User: The target is the gliding motility lipoprotein GldB from Flavobacteriales.

Target sequence: MKNAAFLIVLLLFLSACKDDNQLENEISKIDVNVTIERFDLVYADAEPKDLPKLKQEYPFLFSERIPDSIWVERMQDTLQHELSGEVKSTFSNFGKEEDAIVSLFQHLKYYDRSFKVPRVITVTSDVDYRNKTIVTDTIVLISLDTYLGSEHHFYEGIQKFLTQNMKRSQIVSDLAANYAEQYILQDKPTTLLDDMVYFGKQLYFKDKMIPFASDADKIGYTEAQLAWAGENESEIWRYFIERELLFSTDNTLASRFIADAPFSKFYLELDSESPGRLGRYIGWQIVRAYMNTNDVPFMEMLQKNADEIFNNSKFKPRK

Starting minibinder: MTRIEKIIEEDKEVVKDDDEAYILVIMFLNIFGYDGEDDDNEELYEILKEMLEFFKRKKEEES

This is the structural model for those sequences.
């Protein structure tokens, strides 16, 4: 009896994994030709005499407003050499990140037949953590020096809620977020719910496009922060409902619950224990609930307004 | 010619499309450490805003 029950449960799991595995296996066969252009390595080894060639091959990295003498000075700068050395050491093997990027592009092409594989170029950017990744139709730019590790000494002076996501597992998650912006309809957000559902759609986009990533990596939480959000989900929801926050147009709600921050601002004693961006977390659960209870194509859902998603989600926070 | 139109004209002579121009603007402003919140860089912030609005209008005209 116990051994038979265990075997039945195991067979059910294997059947479920086979169905998901069949979709992922189909996606993995999609042909995407990705070349990682390691400009960070080219630049690290470059000499002043190479500058004309670099400007010709990568003109979008070399503003003509900056004199060549300044570019040469920057190439020879001691701090730049140290930065390049750390990037070279940390990313001497870029294989896992390349595999993740290939998978992201395969998923994008599966859901969007018009998707064209861009150039993927890695750079250093003097730790420009406000532009860690840049996605356009033809070029993806990745600032590798913003992914050296959460505790990297180059990040002294940057607040911890930012540096916690300055790690290599965040590369594909950040790229997926940038791509989500191209597919999600957001016209004139006015309420907290509008913001919550916008970011909920972005996170759900990651559920579909990078299913191999952990939930913590998708939302940019530590595992402890994700656990806290889950354990307090019903209390957070009750706070939003009792204070009538969802349909509020109060502009401060975005800074309290949506924007990057050290913690979410309930103006309660629990604030300092909470992660930031809990409005995004709740929005994510709302979109997941909507997709679990409705037979709506993924790409069509991204075009739905926040009220439709919320009102048809049957969302109930976990107790 | 507006200041921003002149800047974009100069940049477009070096880059091949709007994607490259967008990246060029971001990289240029990064060199100055500009993030749009520094009062000492208000002129550069206004230039960035003008450049980004210009590219937005160009995309709308082409659609």
């Amino acid at each position: 009896m116990k051994n038979a029950a265990f075997l039945i449960v195991l067979l059910l799991f294997l059947s479920a994994c086979k169905d998901d595995n069949q979709l992922e296996n189909e996606i993995s066969k999609i042909d995407v030709n990705v070349t990682i252009e390691r400009f960070d390595l080219v630049y690290a080894d470059a000499e002043p005499k190479d500058l004309p060639k670099l400007k010709q091959e990568y003109p979008f990295l070399f503003s003509e407003r900056i004199p060549d003498s300044i570019w040469v000075e920057r190439m020879q700068d001691t701090l730049q050499h140290e930065l390049s050395g750390e990037v070279k050491s940390t990313f001497s093997n870029f294989g896992k990140e390349e595999d993740a990027i290939v998978s992201l592009f395969q998923h994008l092409k599966y859901y969007d037949r018009s998707f064209k594989v861009p150039r993927v170029i890695t750079v250093t950017s003097d730790v420009d953590y406000r532009n860690k990744t840049i996605v356009t139709d033809t070029i993806v730019l990745i600032s590798l020096d913003t992914y050296l590790g959460s505790e990297h000494h180059f990040y002294e002076g940057i607040q911890k809620f930012l540096t916690q996501n300055m790690k290599r597992s965040q590369i594909v998650s950040d790229l997926a977020a940038n791509y989500a912006e191209q597919y999600i309809l957001q016209d004139k957000p006015t309420t907290l719910l509008d913001d919550m559902v916008y970011f909920g759609k972005q996170l759900y986009f990651k559920d579909k496009m990078i299913p191999f990533a952990s939930d913590a990596d998708k939302i940019g939480y530590t595992e402890a922060q994700l656990a806290w959000a889950g354990e307090n989900e019903s209390e957070i929801w009750r706070y939003f409902i009792e204070r009538e926050l969802l349909f509020s147009t109060d502009n401060t709600l975005a800074s309290r619950f949506i924007a990057d921050a050290p913690f979410s601002k309930f103006y309660l004693e629990l604030d300092s224990e909470s992660p930031g961006r809990l409005g995004r977390y709740i929005g994510w659960q709302i979109v997941r609930a909507y997709m679990n209870t409705n037979d709506v194509p993924f790409m069509e859902m991204l075009q739905k307004n926040a009220d439709e998603i919320f009102n048809n989600s049957k969302f109930k926070p976990r107790k | 010619m507006t200041r921003i139109e002149k800047i974009i004209e100069e940049d477009k002579e070096v880059v091949k499309d709007d994607d490259e121009a967008y990246i060029l603007v971001i990289m240029f402003l990064n060199i100055f450490g500009y993030d749009g919140e520094d009062d000492d860089n208000e002129e550069l912030y206004e230039i960035l805003k003008e450049m980004l609005e210009f590219f937005k209008r160009k995309k709308e005209e082409e659609s």

Expert: All structures and binding effects here come from computation rather than measurement.

User: Consider isoleucine 26 to asparagine in binder helix 2, where the isoleucine rests against the target's Asn131 and Ile134. Does it raise, lower, or preserve binding?

Expert: It is predicted to lower it sharply, and no reliable bound arrangement emerges. Short, polar asparagine probably covers the target's Ile134 poorly. The starting design remains the current lead.

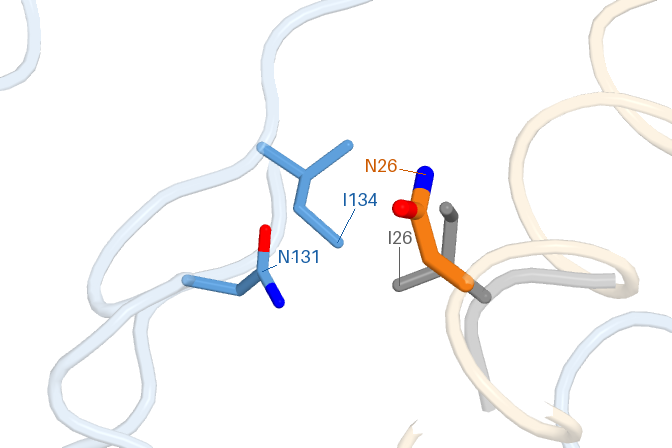
Isoleucine 26 to asparagine, with the old side chain gray, the new one orange, and target residues Asn131 and Ile134 blue. The close-ups each come from a single predicted structure, whose polar contacts are dashed; the description keeps to bonds found in a majority of the models.

User: The binder's Phe54, in helix 3, has no steady target contact. Would phenylalanine 54 to aspartate be worth keeping?

Expert: Yes, predicted binding improves, and this variant becomes the current lead. The aspartate has no steady partner either, so the contacts don't explain the gain.

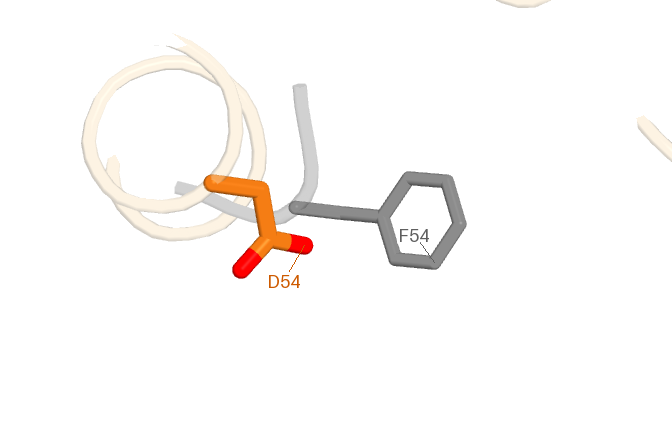
Phenylalanine 54 to aspartate, with the old binder overlaid on the new pose and no target residue close enough to draw.

User: Ile23, in binder helix 2, touches the target's Phe60, Thr136 and Ile139. Would isoleucine 23 to histidine make the binder better?

Expert: Probably not; it looks far worse, with no dependable placement on the target. A polar ring likely suits this largely hydrophobic patch badly.

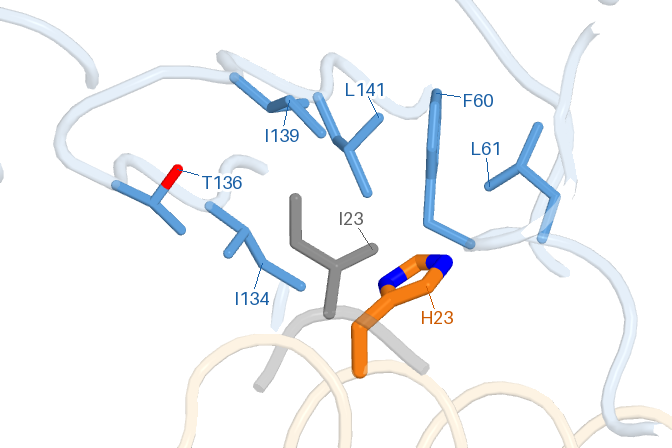
Isoleucine 23 to histidine, among target residues including Phe60, Thr136 and Ile139.

User: Tell me whether glutamate 60 to valine, at a helix 3 position without steady target contact, leaves binding better or worse.

Expert: Neither; predicted binding is about equal. Valine grazes the target's Glu181, Gln182, Ile184 and Leu185, and binder Lys56 gains a salt bridge to Glu181. These contacts apparently add little, and the edit is dropped.

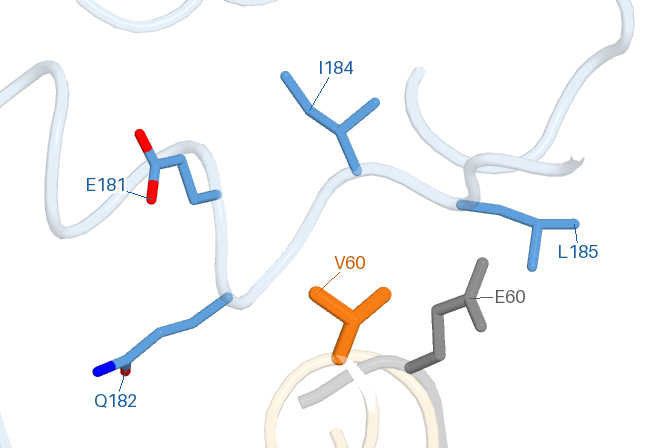
Glutamate 60 to valine near target Glu181, Gln182, Ile184 and Leu185, with the old binder overlaid on the new pose.

User: One variant combines isoleucine 23 to phenylalanine, asparagine 30 to tyrosine and glutamate 62 to valine. Binder Ile23 occupies the hydrophobic patch, Asn30 in helix 2 hydrogen-bonds to the target's Ser125 backbone and touches its Asp128, and Glu62 in helix 3 lacks steady contacts. Claim: this variant and the current lead bind about equally. True or false?

Expert: False; it is predicted to bind far worse, and yields no trustworthy pose. The aromatic rings may crowd the interface, but no single edit can be blamed.

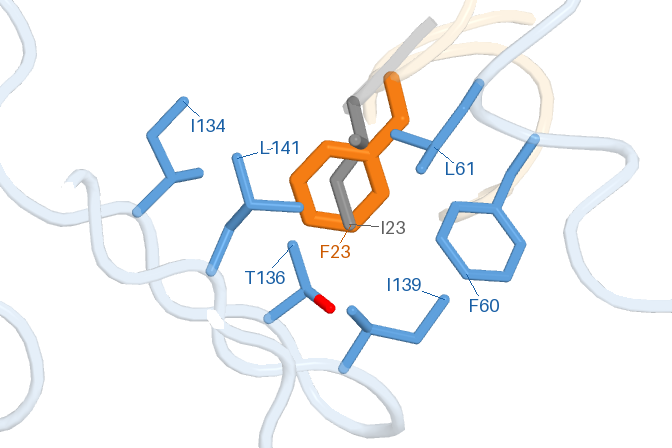
Isoleucine 23 to phenylalanine, with target residues including Phe60, Ile139 and Leu141.

User: Categorise isoleucine 23 to tyrosine alone, at that same patch: affinity-enhancing, affinity-reducing, or affinity-neutral.

Expert: Strongly affinity-reducing in the prediction, again without a reliable pose. Together with histidine and phenylalanine, this suggests that the site accommodates a branched aliphatic chain better than a ring.

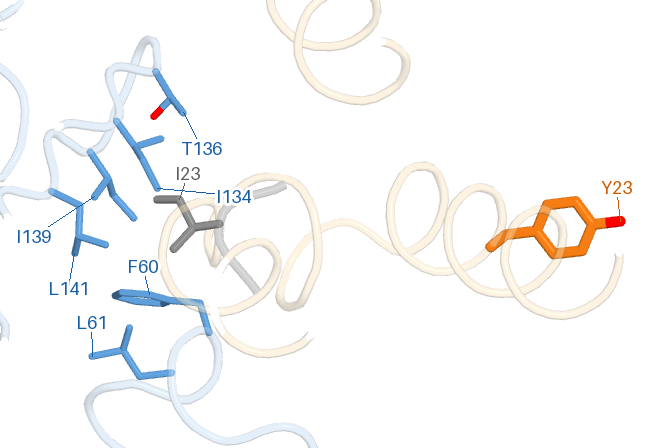
Isoleucine 23 to tyrosine, overlaid on the earlier pose near target Phe60, Thr136 and Ile139.

User: Consider isoleucine 26 to proline, back beside the target's Asn131 and Ile134. Does it raise, lower, or preserve binding?

Expert: It lowers predicted binding. Proline only brushes those residues and target Asp128. The binder shifts, gaining contacts with target Leu141 and Arg65 while its Glu20 and Leu24 leave target Phe60. Lacking a backbone amide hydrogen, proline may distort helix 2.

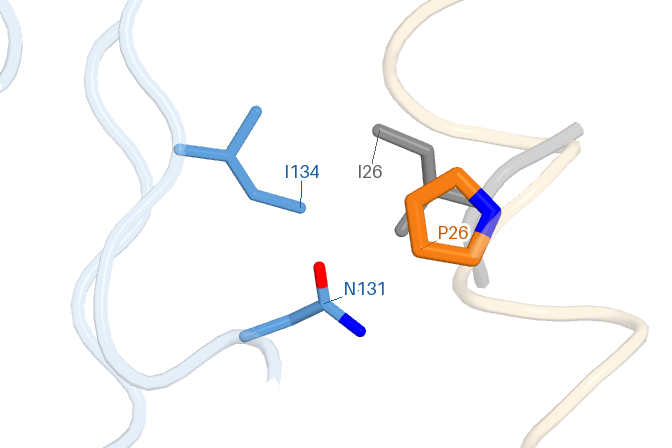
Isoleucine 26 to proline, beside target Asn131 and Ile134.

User: Binder Ile31, in helix 2, leans on the target's Arg74. If isoleucine 31 to arginine were adopted, would it be worth keeping?

Expert: No, modelled binding declines. The arginine hydrogen-bonds to the target's Leu61 backbone and touches its Trp71, while its own backbone bonds to Arg74. Placing two positive charges close together may outweigh those gains.

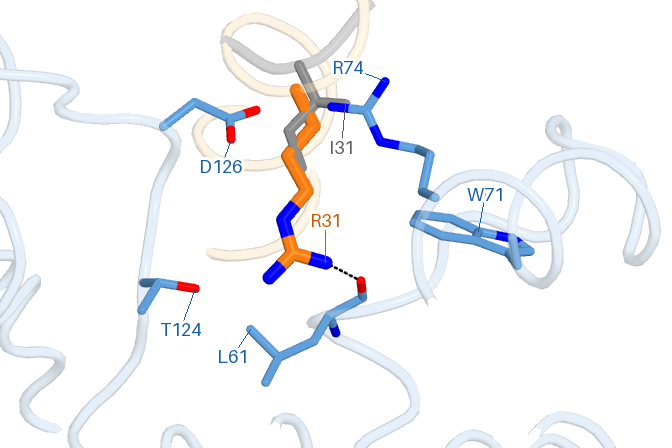
Isoleucine 31 to arginine, with target residues including Leu61, Trp71 and Arg74.

User: Leu24, in binder helix 2, contacts the target's Phe60 and Ser63. Would leucine 24 to alanine make the binder better?

Expert: Probably, yes, and this becomes the current lead. Alanine keeps only the Phe60 contact, the pose shifts, and the backbone of binder Glu50 hydrogen-bonds to target Arg65. The smaller side chain may let the helices settle more favorably.

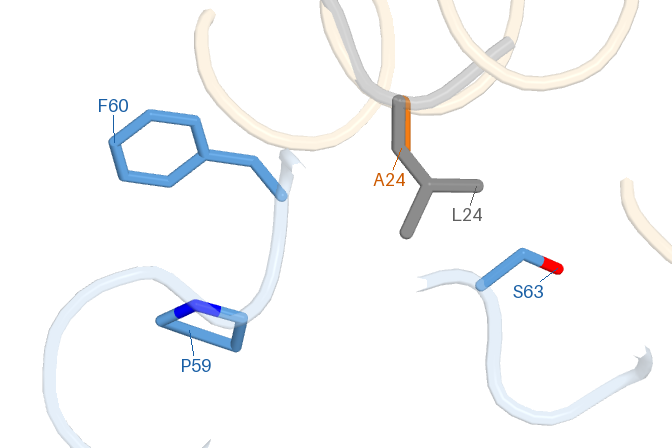
Leucine 24 to alanine, near target Pro59, Phe60 and Ser63.

User: In helix 2, binder Asp19 hydrogen-bonds to the target loop of Thr136, Asp137 and Thr138, Ile26 touches target Asn131 and Ile134, and Phe28 meets target Ser63 and Ile66. Tell me whether aspartate 19 to serine, isoleucine 26 to lysine and phenylalanine 28 to alanine together leave binding better or worse.

Expert: Far better, by prediction, so all three enter the current lead. Serine keeps the loop's hydrogen bonds, plausibly avoiding repulsion from Asp137. Lysine hydrogen-bonds to Asn131 and still covers Ile134, perhaps through the long hydrocarbon stem that asparagine and proline lack. Alanine just skims Ile66, which binder Phe32 now contacts. The edits' individual contributions can't be separated.

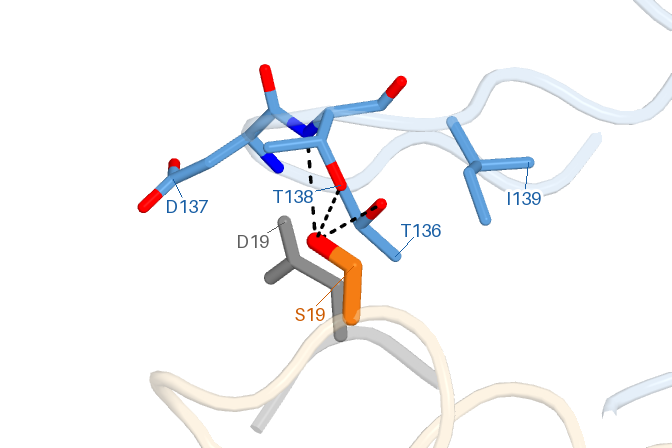
Aspartate 19 to serine, beside target Thr136, Asp137, Thr138 and Ile139.

User: Binder Asp54 now forms a salt bridge with target Arg65. Claim: the aspartate 54 to proline variant and the current lead bind about equally. True or false?

Expert: False; the variant is expected to bind worse. The bridge disappears, binder Ile47 leaves Arg65, and binder Met51 leaves target Ser63. Besides removing the charge, proline probably disturbs helix 3.

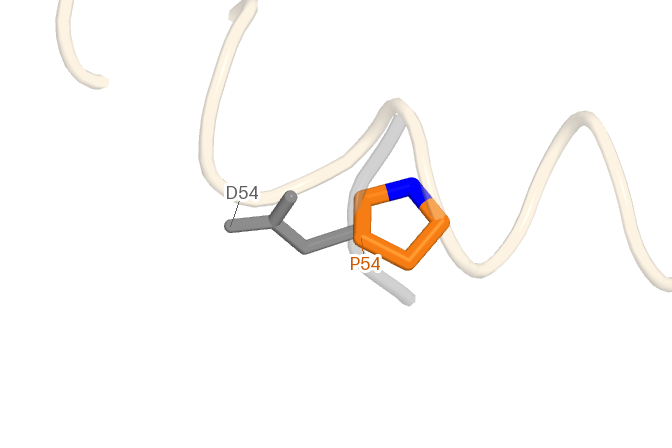
Aspartate 54 to proline, with the old binder overlaid on the new pose and no target residue within drawing range.

User: Binder Ile47, in helix 3, lies against the target's Arg65 and Ile66. Categorise isoleucine 47 to tyrosine by its effect on affinity.

Expert: Affinity-reducing, as computed. Tyrosine keeps Arg65 and hydrogen-bonds to target Ser63 but loses Ile66. Helix 2 contacts also rearrange, with binder Met27 leaving target Leu141. The new bond seemingly fails to repay the disturbed packing.

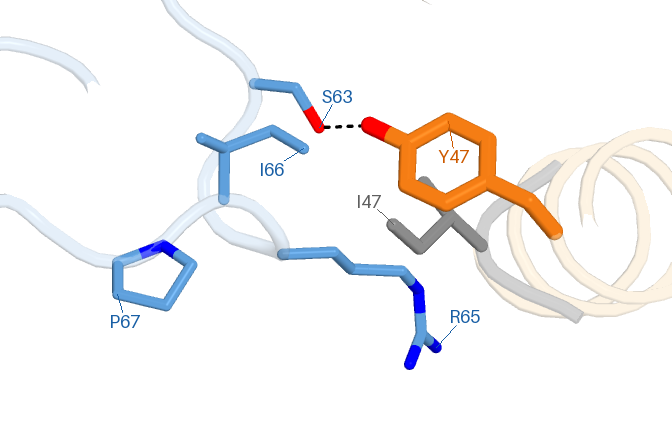
Isoleucine 47 to tyrosine, near target Ser63, Arg65, Ile66 and Pro67.

User: Consider serine 19 to valine, where the serine hydrogen-bonds to the target loop from Thr136 to Thr138. Does it raise, lower, or preserve binding?

Expert: It lowers modelled binding. Valine touches the target's Thr136 and Ile139, but the loop's hydrogen bonds vanish. This position likely needs a side-chain oxygen, which both serine and aspartate supply.

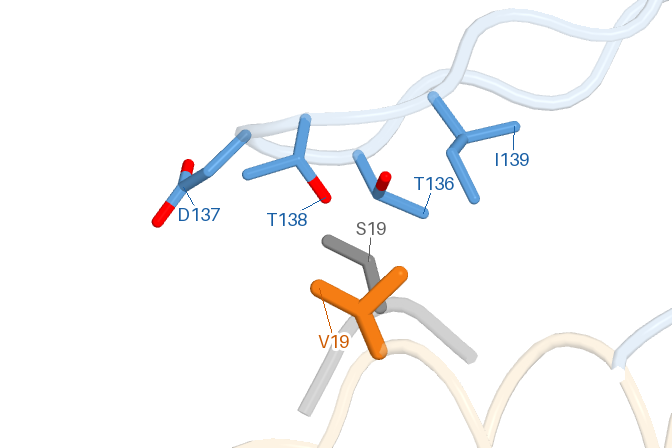
Serine 19 to valine, beside target Thr136 through Ile139.

User: Binder Met27, in helix 2, touches target Leu61 and Leu141; Ile31 meets target Ile70, Trp71 and Arg74; and Glu43, in helix 3, grazes target Pro67 and Ile70. Would methionine 27 to leucine, isoleucine 31 to tryptophan and glutamate 43 to valine be worth keeping together?

Expert: No, predicted binding falls steeply. Leucine loses Leu141, tryptophan adds target Ile66, and valine has no steady contact. Hydrogen bonds to the target's Asn131 and Asp137 backbone also go. Leucine's shorter reach or tryptophan's bulk could be responsible, but neither is isolated.

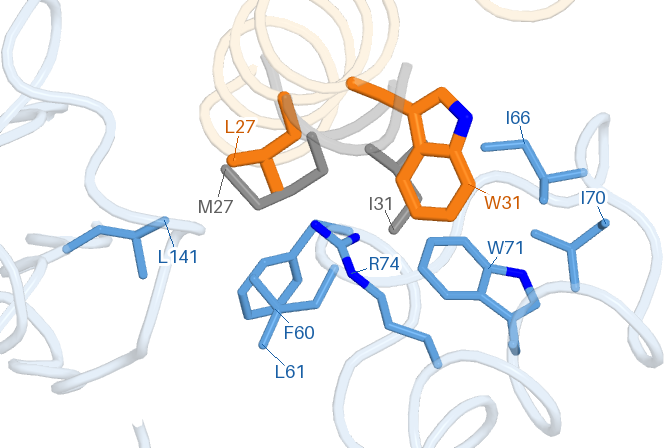
Isoleucine 31 to tryptophan and methionine 27 to leucine, with target residues including Leu61, Ile70, Trp71 and Leu141.

User: Would serine 19 to aspartate, isoleucine 31 to aspartate and isoleucine 47 to valine together make the binder better? The old residues respectively contact the target's Thr136 loop, its helix around Trp71, and its Arg65 and Ile66.

Expert: Probably not; it looks far worse. Binder Asp19 keeps the hydrogen bonds but sits near the target's negative Asp137. Asp31 forms a salt bridge with target Arg74 and touches Ile66, yet loses Ile70 and Trp71, while Val47 retains only Arg65. Repulsion and lost hydrophobic packing may both contribute.

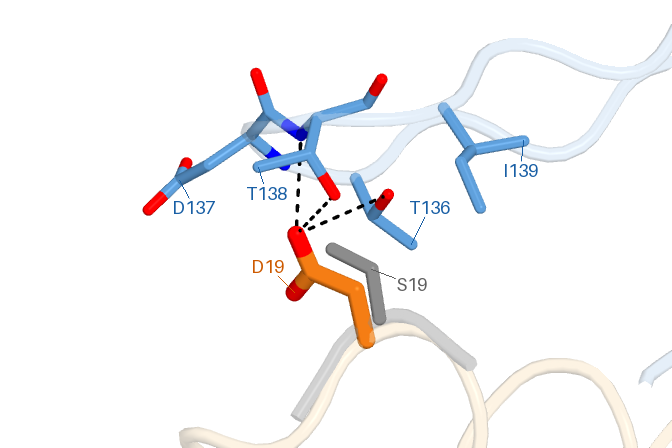
Serine 19 to aspartate, beside target Thr136, Asp137, Thr138 and Ile139.

User: Binder Ala28 skims target Ile66, Asn30 bonds to the target's Ser125 backbone, and Ile31 meets target Ile70, Trp71 and Arg74. Tell me whether alanine 28 to methionine, asparagine 30 to lysine and isoleucine 31 to glutamine together leave binding better or worse.

Expert: Worse, in the prediction. Methionine brushes target Ser63, lysine keeps the Ser125 bond and touches target Asp128, and glutamine trades the isoleucine's packing for a hydrogen bond to Arg74. That trade may be costly, though the other edits could matter too.

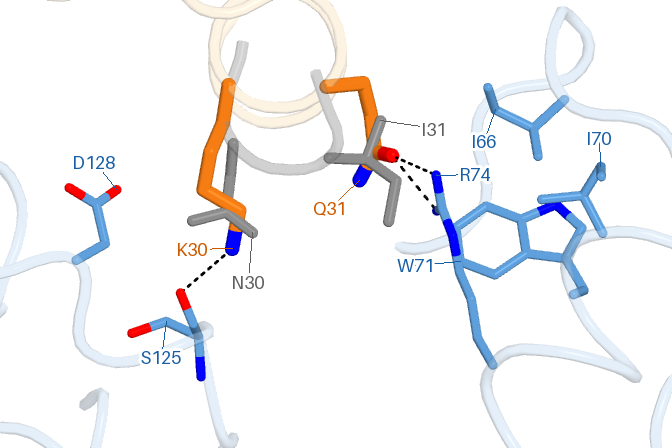
Isoleucine 31 to glutamine and asparagine 30 to lysine, with target residues including Trp71, Arg74, Ser125 and Asp128.

User: Which design ranks best overall?

Expert: The one carrying aspartate 19 to serine, leucine 24 to alanine, isoleucine 26 to lysine, phenylalanine 28 to alanine and phenylalanine 54 to aspartate. It is predicted to bind far better than the start, with a confidently modelled interface.

Its sequence: MTRIEKIIEEDKEVVKDDSEAYIAVKMALNIFGYDGEDDDNEELYEILKEMLEDFKRKKEEES

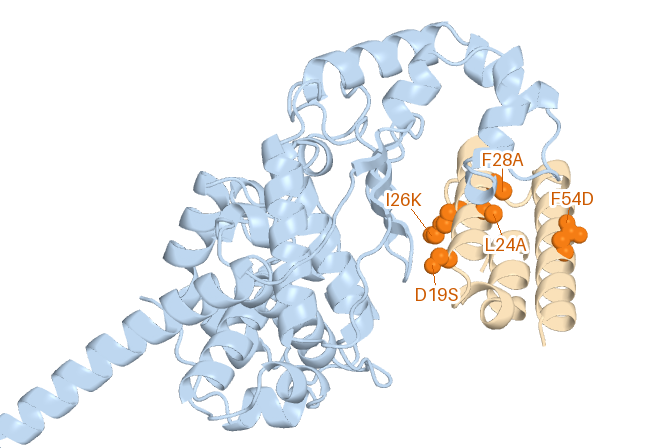
The whole final complex, with the target pale blue, the binder pale orange, and side chains that differ from the start as orange spheres.

User: What does this target want from a binder?

Expert: The predictions favor a hydrophobic core on binder helix 2: Ile23 against the target's Phe60, Ile139 and Leu141, Met27 reaching its Leu61 and Leu141, and Ile31 on its Ile70, Trp71 and Arg74. Around that, they favor a small, neutral hydrogen-bonding residue at binder position 19, a long stem with a polar tip at 26, asparagine at 30, and small side chains at 24 and perhaps 28, though several of these preferences rest on combined edits. On helix 3, they favor Ile47 and an acidic Asp54 beside target Arg65.

They disfavor rings at binder position 23, charged or polar residues at 31, prolines in the contacting helices, and giving up hydrophobic packing merely to add a hydrogen bond.